The binder covers a patch of the VPS9 domain of human ankyrin repeat domain-containing protein 27 made up of the N-terminal helix, the polar loop and helical turn that follow it, the edges of neighbouring helices and the C-terminal tail. The binder is an antibody Fv. All structures here are computed rather than measured, as is every judgement that a substitution strengthens, weakens or maintains binding.

Target: ASEDAAFNKITRSLQDLQQKDIGVKPEFSFNIPRAKRELAQLNKCTSPQQKLVCLRKVVQLITQSPSQRVNLETMCADDLLSVLLYLLVKTEIPNWMANLSYIKNFRFSSLAKDELGYCLTSFEAAIEYIRQGSLSAKP

Starting Fv: VH: QVQLVQSGAEVKKPGASVKVSCKASGYTSNDYVMHWVRQAPGQGLEWMGRIDFDDGKTKYAPRLQDRVTMTRDTSTSTVYMELSSLRSEDTAVYYCARLYSISDAYWGQGTTVTVSS VL: DVVMTQSPLSLPVTLGQPASISCKSSQSLLLYNGKNQLNWFQQRPGQSPRRLIYEGSKRDSGVPDRFSGSGSGTDFTLKISRVEAEDVGVYYCMQSGELPRTFGQGTRLEIK

Numbering is sequential along each chain, with no antibody scheme applied. Binder residues carry VH or VL, and unprefixed residues belong to the target. At the outset, VH CDR-H1 and CDR-H3 meet the stretch from D16 to D21, CDR-H2 reaches K36 and K90, and VL CDR-L1 spans the N-terminal helix and G133. Each design is built on the template, the best sequence so far.

Design 1, VL N33M/G97S/L99S, is predicted to diminish binding sharply. The model cannot place this Fv reliably, so its new contacts are unknown. In the template, VL N33 rests against I10 and G133, while the two CDR-L3 residues only graze K9 and Q15. A longer methionine may fit poorly between helix and tail, but its effect is not isolated.

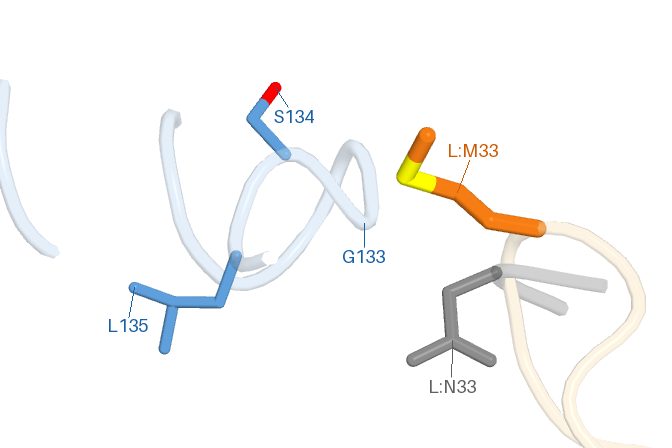
VL N33M near G133, S134 and L135, with the old binder overlaid on the new pose, the old side chain gray, the new one orange and target residues blue. Dashes in these pictures mark polar contacts in a single prediction; the discussion ignores those that don't recur across predictions.

With VH Y27H/V33D/D52E, design 2 is far less likely to bind, by the model. No dependable binding geometry emerges. Before the change, VH Y27 lies against K20, VH V33 lies against D16 and VH D52 pairs with K90. An aspartate at VH 33 would bring one negative charge up to another, a plausible source of repulsion.

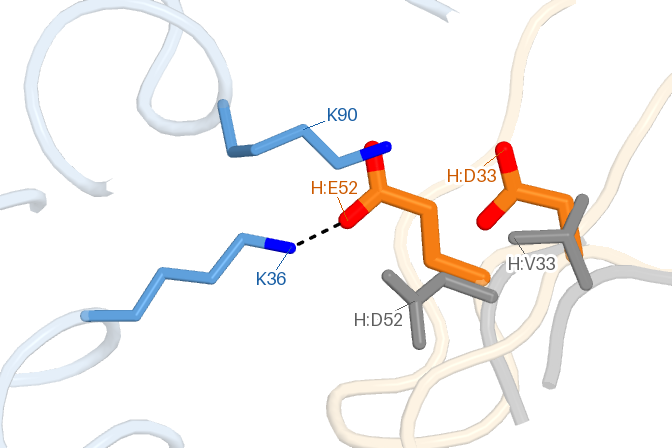
VH V33D/D52E with K36 and K90, the old binder overlaid on the new pose.

Design 3 combines VH Y100K/I102L with VL Y32S, and the modelled interaction gets stronger. In CDR-H3, VH K100 trades the tyrosine's contacts with D16 for a hydrogen bond to Q18 and a salt bridge to D21, although it sits near the positive K20 and VH S103 lets go of D21. VH L102 keeps S136 and A137, adds L14 and L17, and bonds backbone to backbone with K138. Leucine's shape may help it reach these nonpolar residues. VL S32 largely gives up A6. The credit cannot be divided, and all three substitutions enter the template.

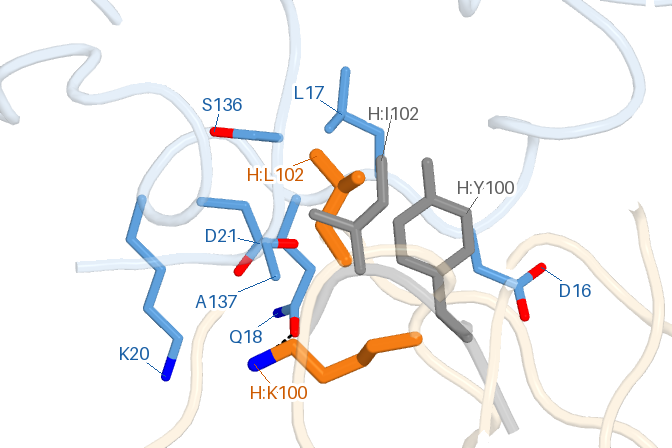
VH Y100K/I102L among D16, L17, Q18, K20, D21, S136 and A137.

Design 4, VL N36S/K58N, leaves predicted binding about where it was. Neither position, one in CDR-L1 and the other in CDR-L2, touches the target consistently before or after. Contacts shift elsewhere, with VH S103 regaining D21 as VH K100 loses its salt bridge. The template stays.

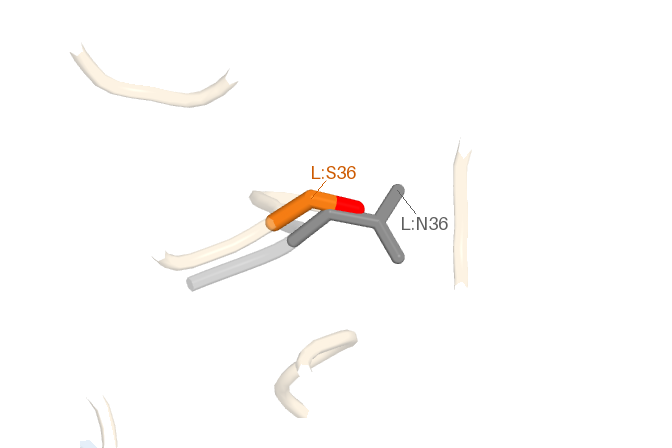
VL N36S, with no target residue near enough to draw.

VH L99I and VL K35R/K58N, in design 5, are predicted to preserve binding. VH 99 only brushes D16 as either leucine or isoleucine. VL R35 keeps the lysine's hydrogen bonds to the backbone of G133 and L135, which suggests that either long, positive donor suits the tail. The substitutions are not carried forward.

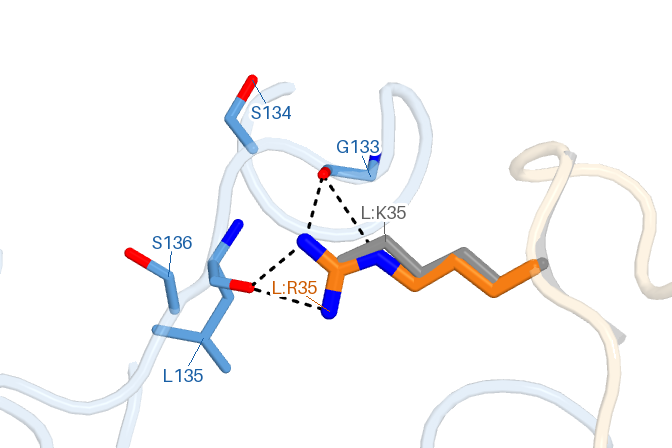
VL K35R beside G133, S134, L135 and S136.

In design 6, VH D31T/H35K with VL Y54M, the modelled interaction gets weaker. VH D31 in CDR-H1 hydrogen-bonds to Q18 and the backbone of Q19, whereas threonine hardly reaches either. VH K35 stays against D16 but lacks the histidine's hydrogen bond, so an opposite charge does not guarantee a salt bridge. Framework position VL 54 keeps its contact with A137. The lost polar bonds are the likeliest cost.

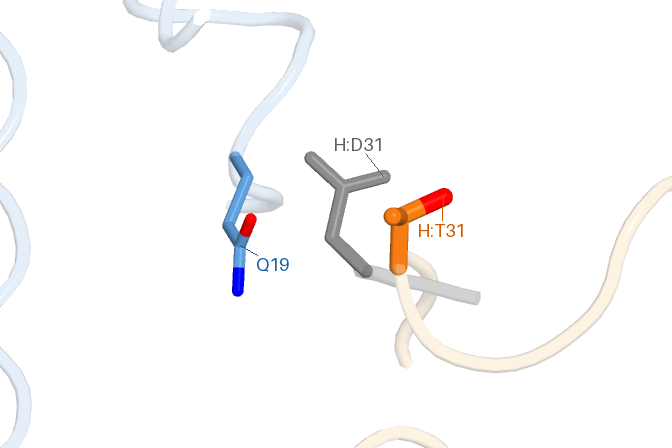
VH D31T near Q19, the old binder overlaid on the new pose.

Design 7 carries VH Y32T and VL N33I/E98Q and is expected to bind much more weakly. Its placement is too uncertain to read contacts from. The substitutions remove the VH Y32 ring that lies on Q18, put a branched nonpolar residue where VL N33 meets I10 and G133, and neutralize VL E98 near K9. Any of them could contribute.

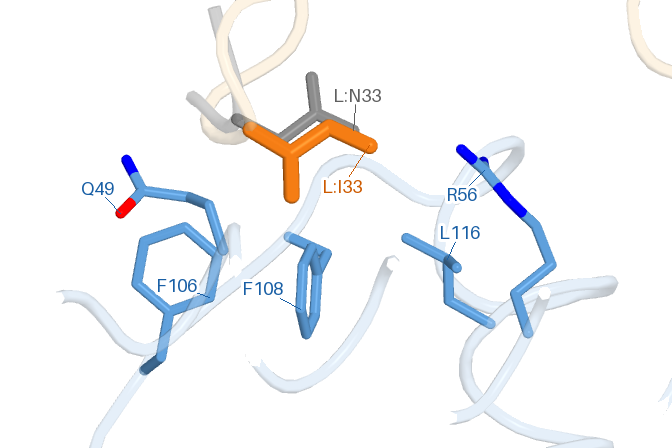
VL N33I with Q49, R56, F106, F108 and L116, the old binder overlaid on the new pose.

Pairing VH V33L with VL L31N in design 8 is predicted to diminish binding greatly. The complex has no trustworthy arrangement. In the template, VH V33 sits against D16, and VL L31 covers K9 and I10. Leucine could crowd the target loop, or asparagine could offer the helix too little nonpolar surface, and this design cannot distinguish the two.

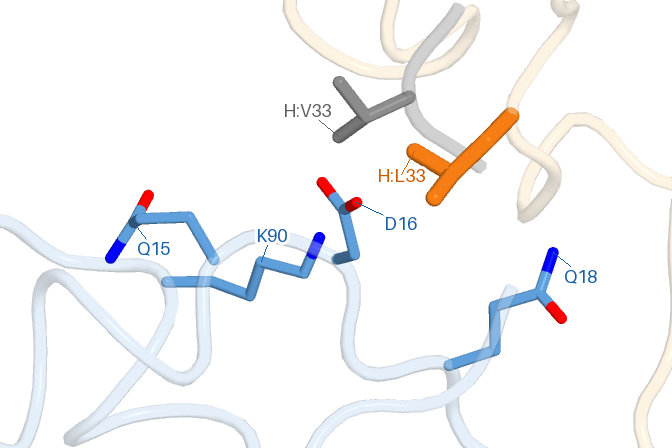
VH V33L with Q15, D16, Q18 and K90.

Design 9, VH V33Y with VL K35N/Y54V, is less likely to bind, by the model. The bulky VH Y33 contacts Q15 instead of D16. The shorter VL N35 bonds to S136 in place of the G133 and L135 backbone, and VL V54 no longer reaches A137. A looser hold on both loop and tail may explain the drop.

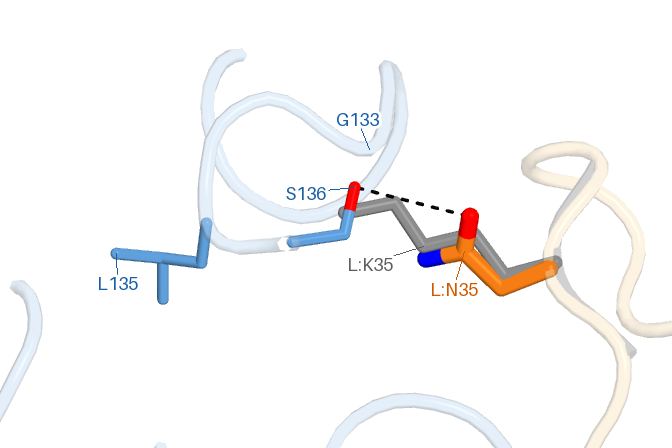
VL K35N beside G133, L135 and S136.

With VH D55I/L99I/L102G in design 10, the modelled interaction gets much weaker. The new contacts cannot be assigned with confidence. Isoleucine cannot form the salt bridge that VH D55 makes with K36, and glycine lacks the side chain with which VH L102 spans L14, L17, S136 and A137. Since design 5 tolerates VH L99I, suspicion falls on these other two substitutions.

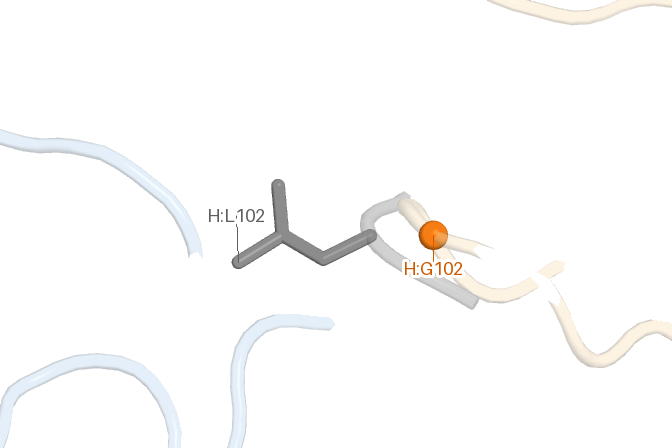
VH L102G, the old binder overlaid on the new pose, with no target residue near enough to draw.

Design 11, VH D54E/K100F, is predicted to boost binding. In CDR-H2, VH E54 hydrogen-bonds to Y86, which the shorter aspartate scarcely reaches. VH F100 gives up the lysine's polar bonds and lies against L14, D16, L17 and D21, also removing a positive charge from beside K20. Longer reach, broader packing and reduced repulsion could each help. Both substitutions join the template.

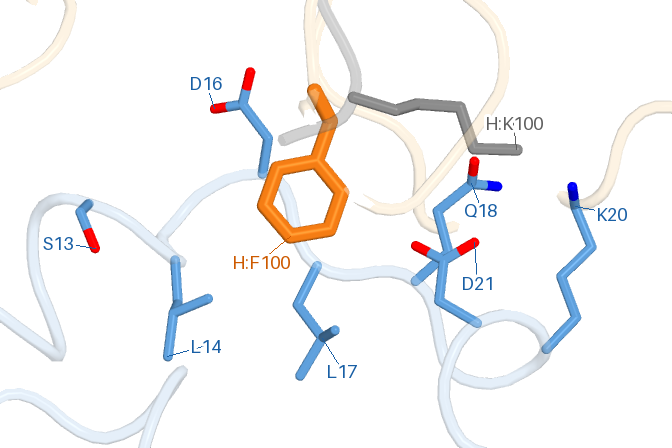
VH K100F among S13, L14, D16, L17, Q18, K20 and D21.

Design 12, VH L99I/F100S with VL L31N, is about as likely to bind as the template, by the model. VH S100 replaces the ring's broad packing with hydrogen bonds to D16, so an aromatic residue seems optional here. VH I99 makes no lasting contact. VL N31 still covers K9 and I10 and adds a bond to S13. That tolerance points toward VH V33L as the problem in design 8, although the background differs. The template is unchanged.

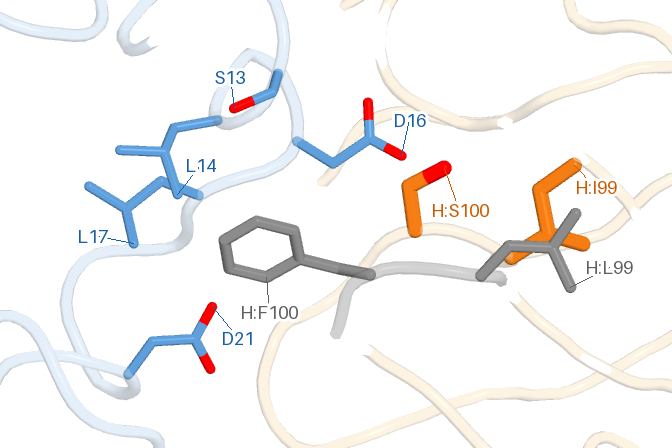
VH L99I/F100S with S13, L14, D16, L17 and D21.

For design 13, VH D52E with VL Y54H/E98M, the modelled interaction holds steady. VH E52 retains the salt bridge to K90, suggesting that charge matters more than length at this position. The VL substitutions give up only glancing contacts with K138 and K9. Nearby, VH E54 and VH D55 lose their bonds to Y86 and K36, perhaps offset by added CDR-H1 packing. Nothing is carried forward.

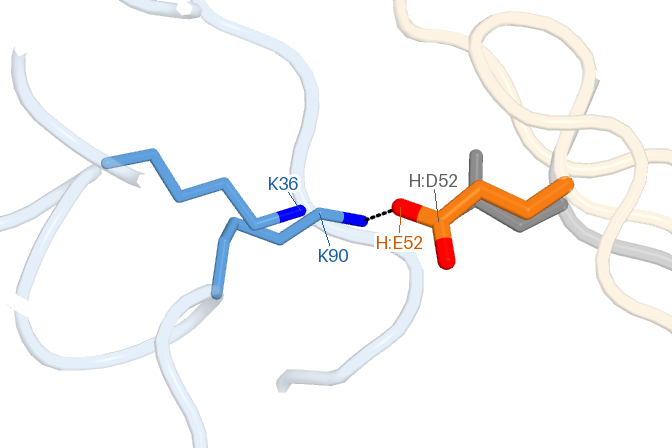
VH D52E with K36 and K90.

Design 14 brings together VH E54D and VL L31G/K35R, and predicted binding falls steeply. The model finds no convincing way to seat it. Reverting VH E54 shortens the side chain that reaches Y86, but design 5 accommodates both VH D54 and VL R35. The stronger suspect is therefore VL G31, which has no side chain to cover K9 and I10 and may loosen CDR-L1.

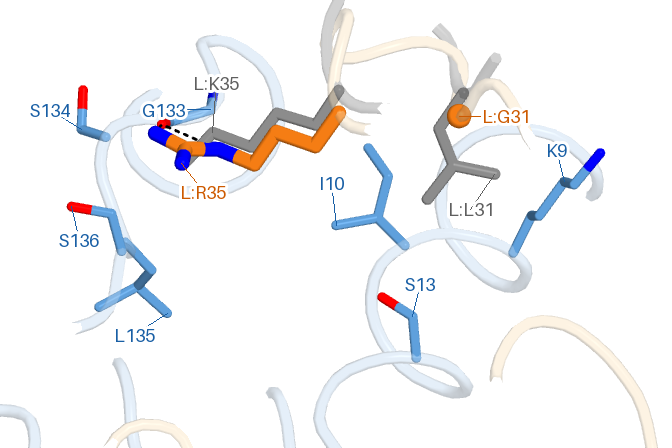
VL L31G/K35R with K9, I10, S13 and the stretch from G133 to S136.

VH R50Y/L99R with VL S32D, design 15, is predicted to boost binding slightly. Where leucine only skims D16, VH R99 hydrogen-bonds to Q18 and forms a salt bridge with D21, though the nearby K20 may limit the benefit. VL D32 settles against A6, and VH Y50 remains marginal at Q15. Elsewhere, VH E54 gains a bond to Q19 and VL E98 pairs with K9, while VH V33 loses its packing on D16. No substitution is isolated, and all three pass into the template.

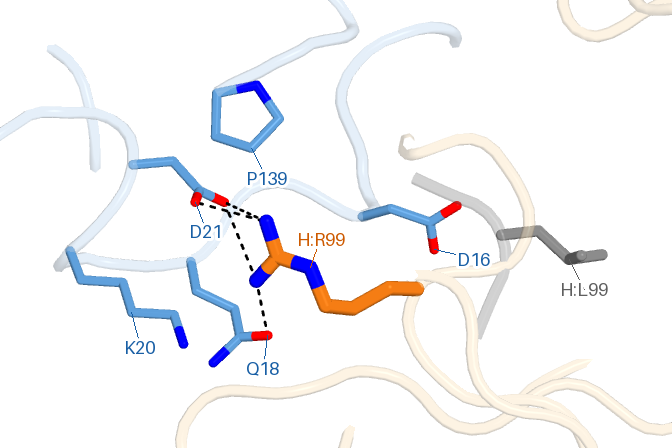
VH L99R with D16, Q18, K20, D21 and P139, the old binder overlaid on the new pose.

Design 16, VH D31T with VL K35L, is far less likely to bind, by the model. VH T31 still touches Q19 but loses the hydrogen bonds to Q18 and the Q19 backbone. VL L35 has no side-chain donor for the backbone of G133 and L135. A new salt bridge from VH K57 to E92 apparently cannot make up for losing polar anchors on both chains.

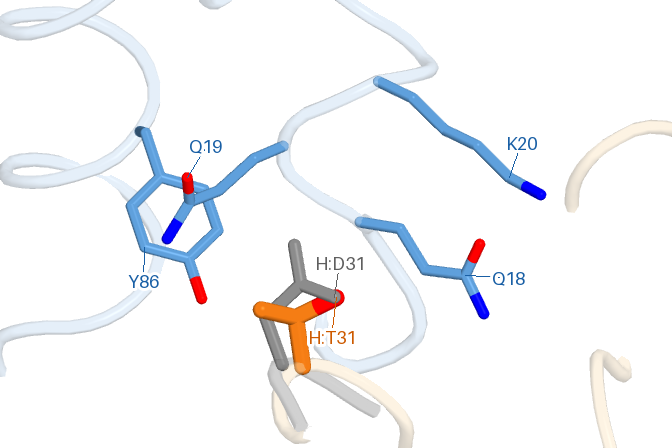
VH D31T with Q18, Q19, K20 and Y86.

The best overall is design 15, which is predicted to bind far better than the starting Fv and has a confidently modelled interface. It differs from the start by VH R50Y/D54E/L99R/Y100F/I102L and VL Y32D.

Final Fv: VH: QVQLVQSGAEVKKPGASVKVSCKASGYTSNDYVMHWVRQAPGQGLEWMGYIDFEDGKTKYAPRLQDRVTMTRDTSTSTVYMELSSLRSEDTAVYYCARRFSLSDAYWGQGTTVTVSS VL: DVVMTQSPLSLPVTLGQPASISCKSSQSLLLDNGKNQLNWFQQRPGQSPRRLIYEGSKRDSGVPDRFSGSGSGTDFTLKISRVEAEDVGVYYCMQSGELPRTFGQGTRLEIK

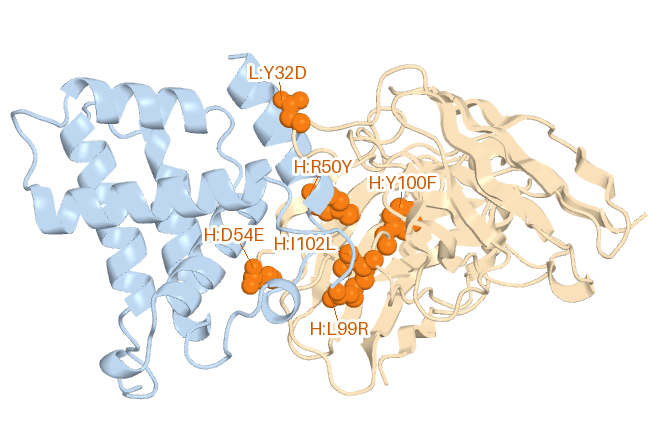
The whole final complex, with the target pale blue, the binder pale orange and side chains that differ from the start as orange spheres.

The predictions favor a binder that meets the stretch from D16 to D21 with polar partners: VH H35 and VH S101 for D16, VH D31 for Q18 and Q19, and VH R99 for Q18 and D21. Beside them, VH 100 accepts either a packing phenylalanine or a hydrogen-bonding serine, and leucine at VH 102 links the loop to the tail. Acidic residues at VH 52, 54 and 55 complement K90 and K36, with glutamate at VH 54 also reaching Y86 and Q19. On the light chain, the model favors leucine or asparagine at VL 31 against K9 and I10, asparagine at VL 33 between helix and tail, and lysine or arginine at VL 35 for the tail's backbone.

The predictions disfavor threonine at VH 31, larger or acidic replacements for VH V33, nonpolar residues at VL 33 or VH 55, short or nonpolar residues at VL 35, and glycine at VL 31 or VH 102. Each of these preferences is inferred from substitutions made in combination.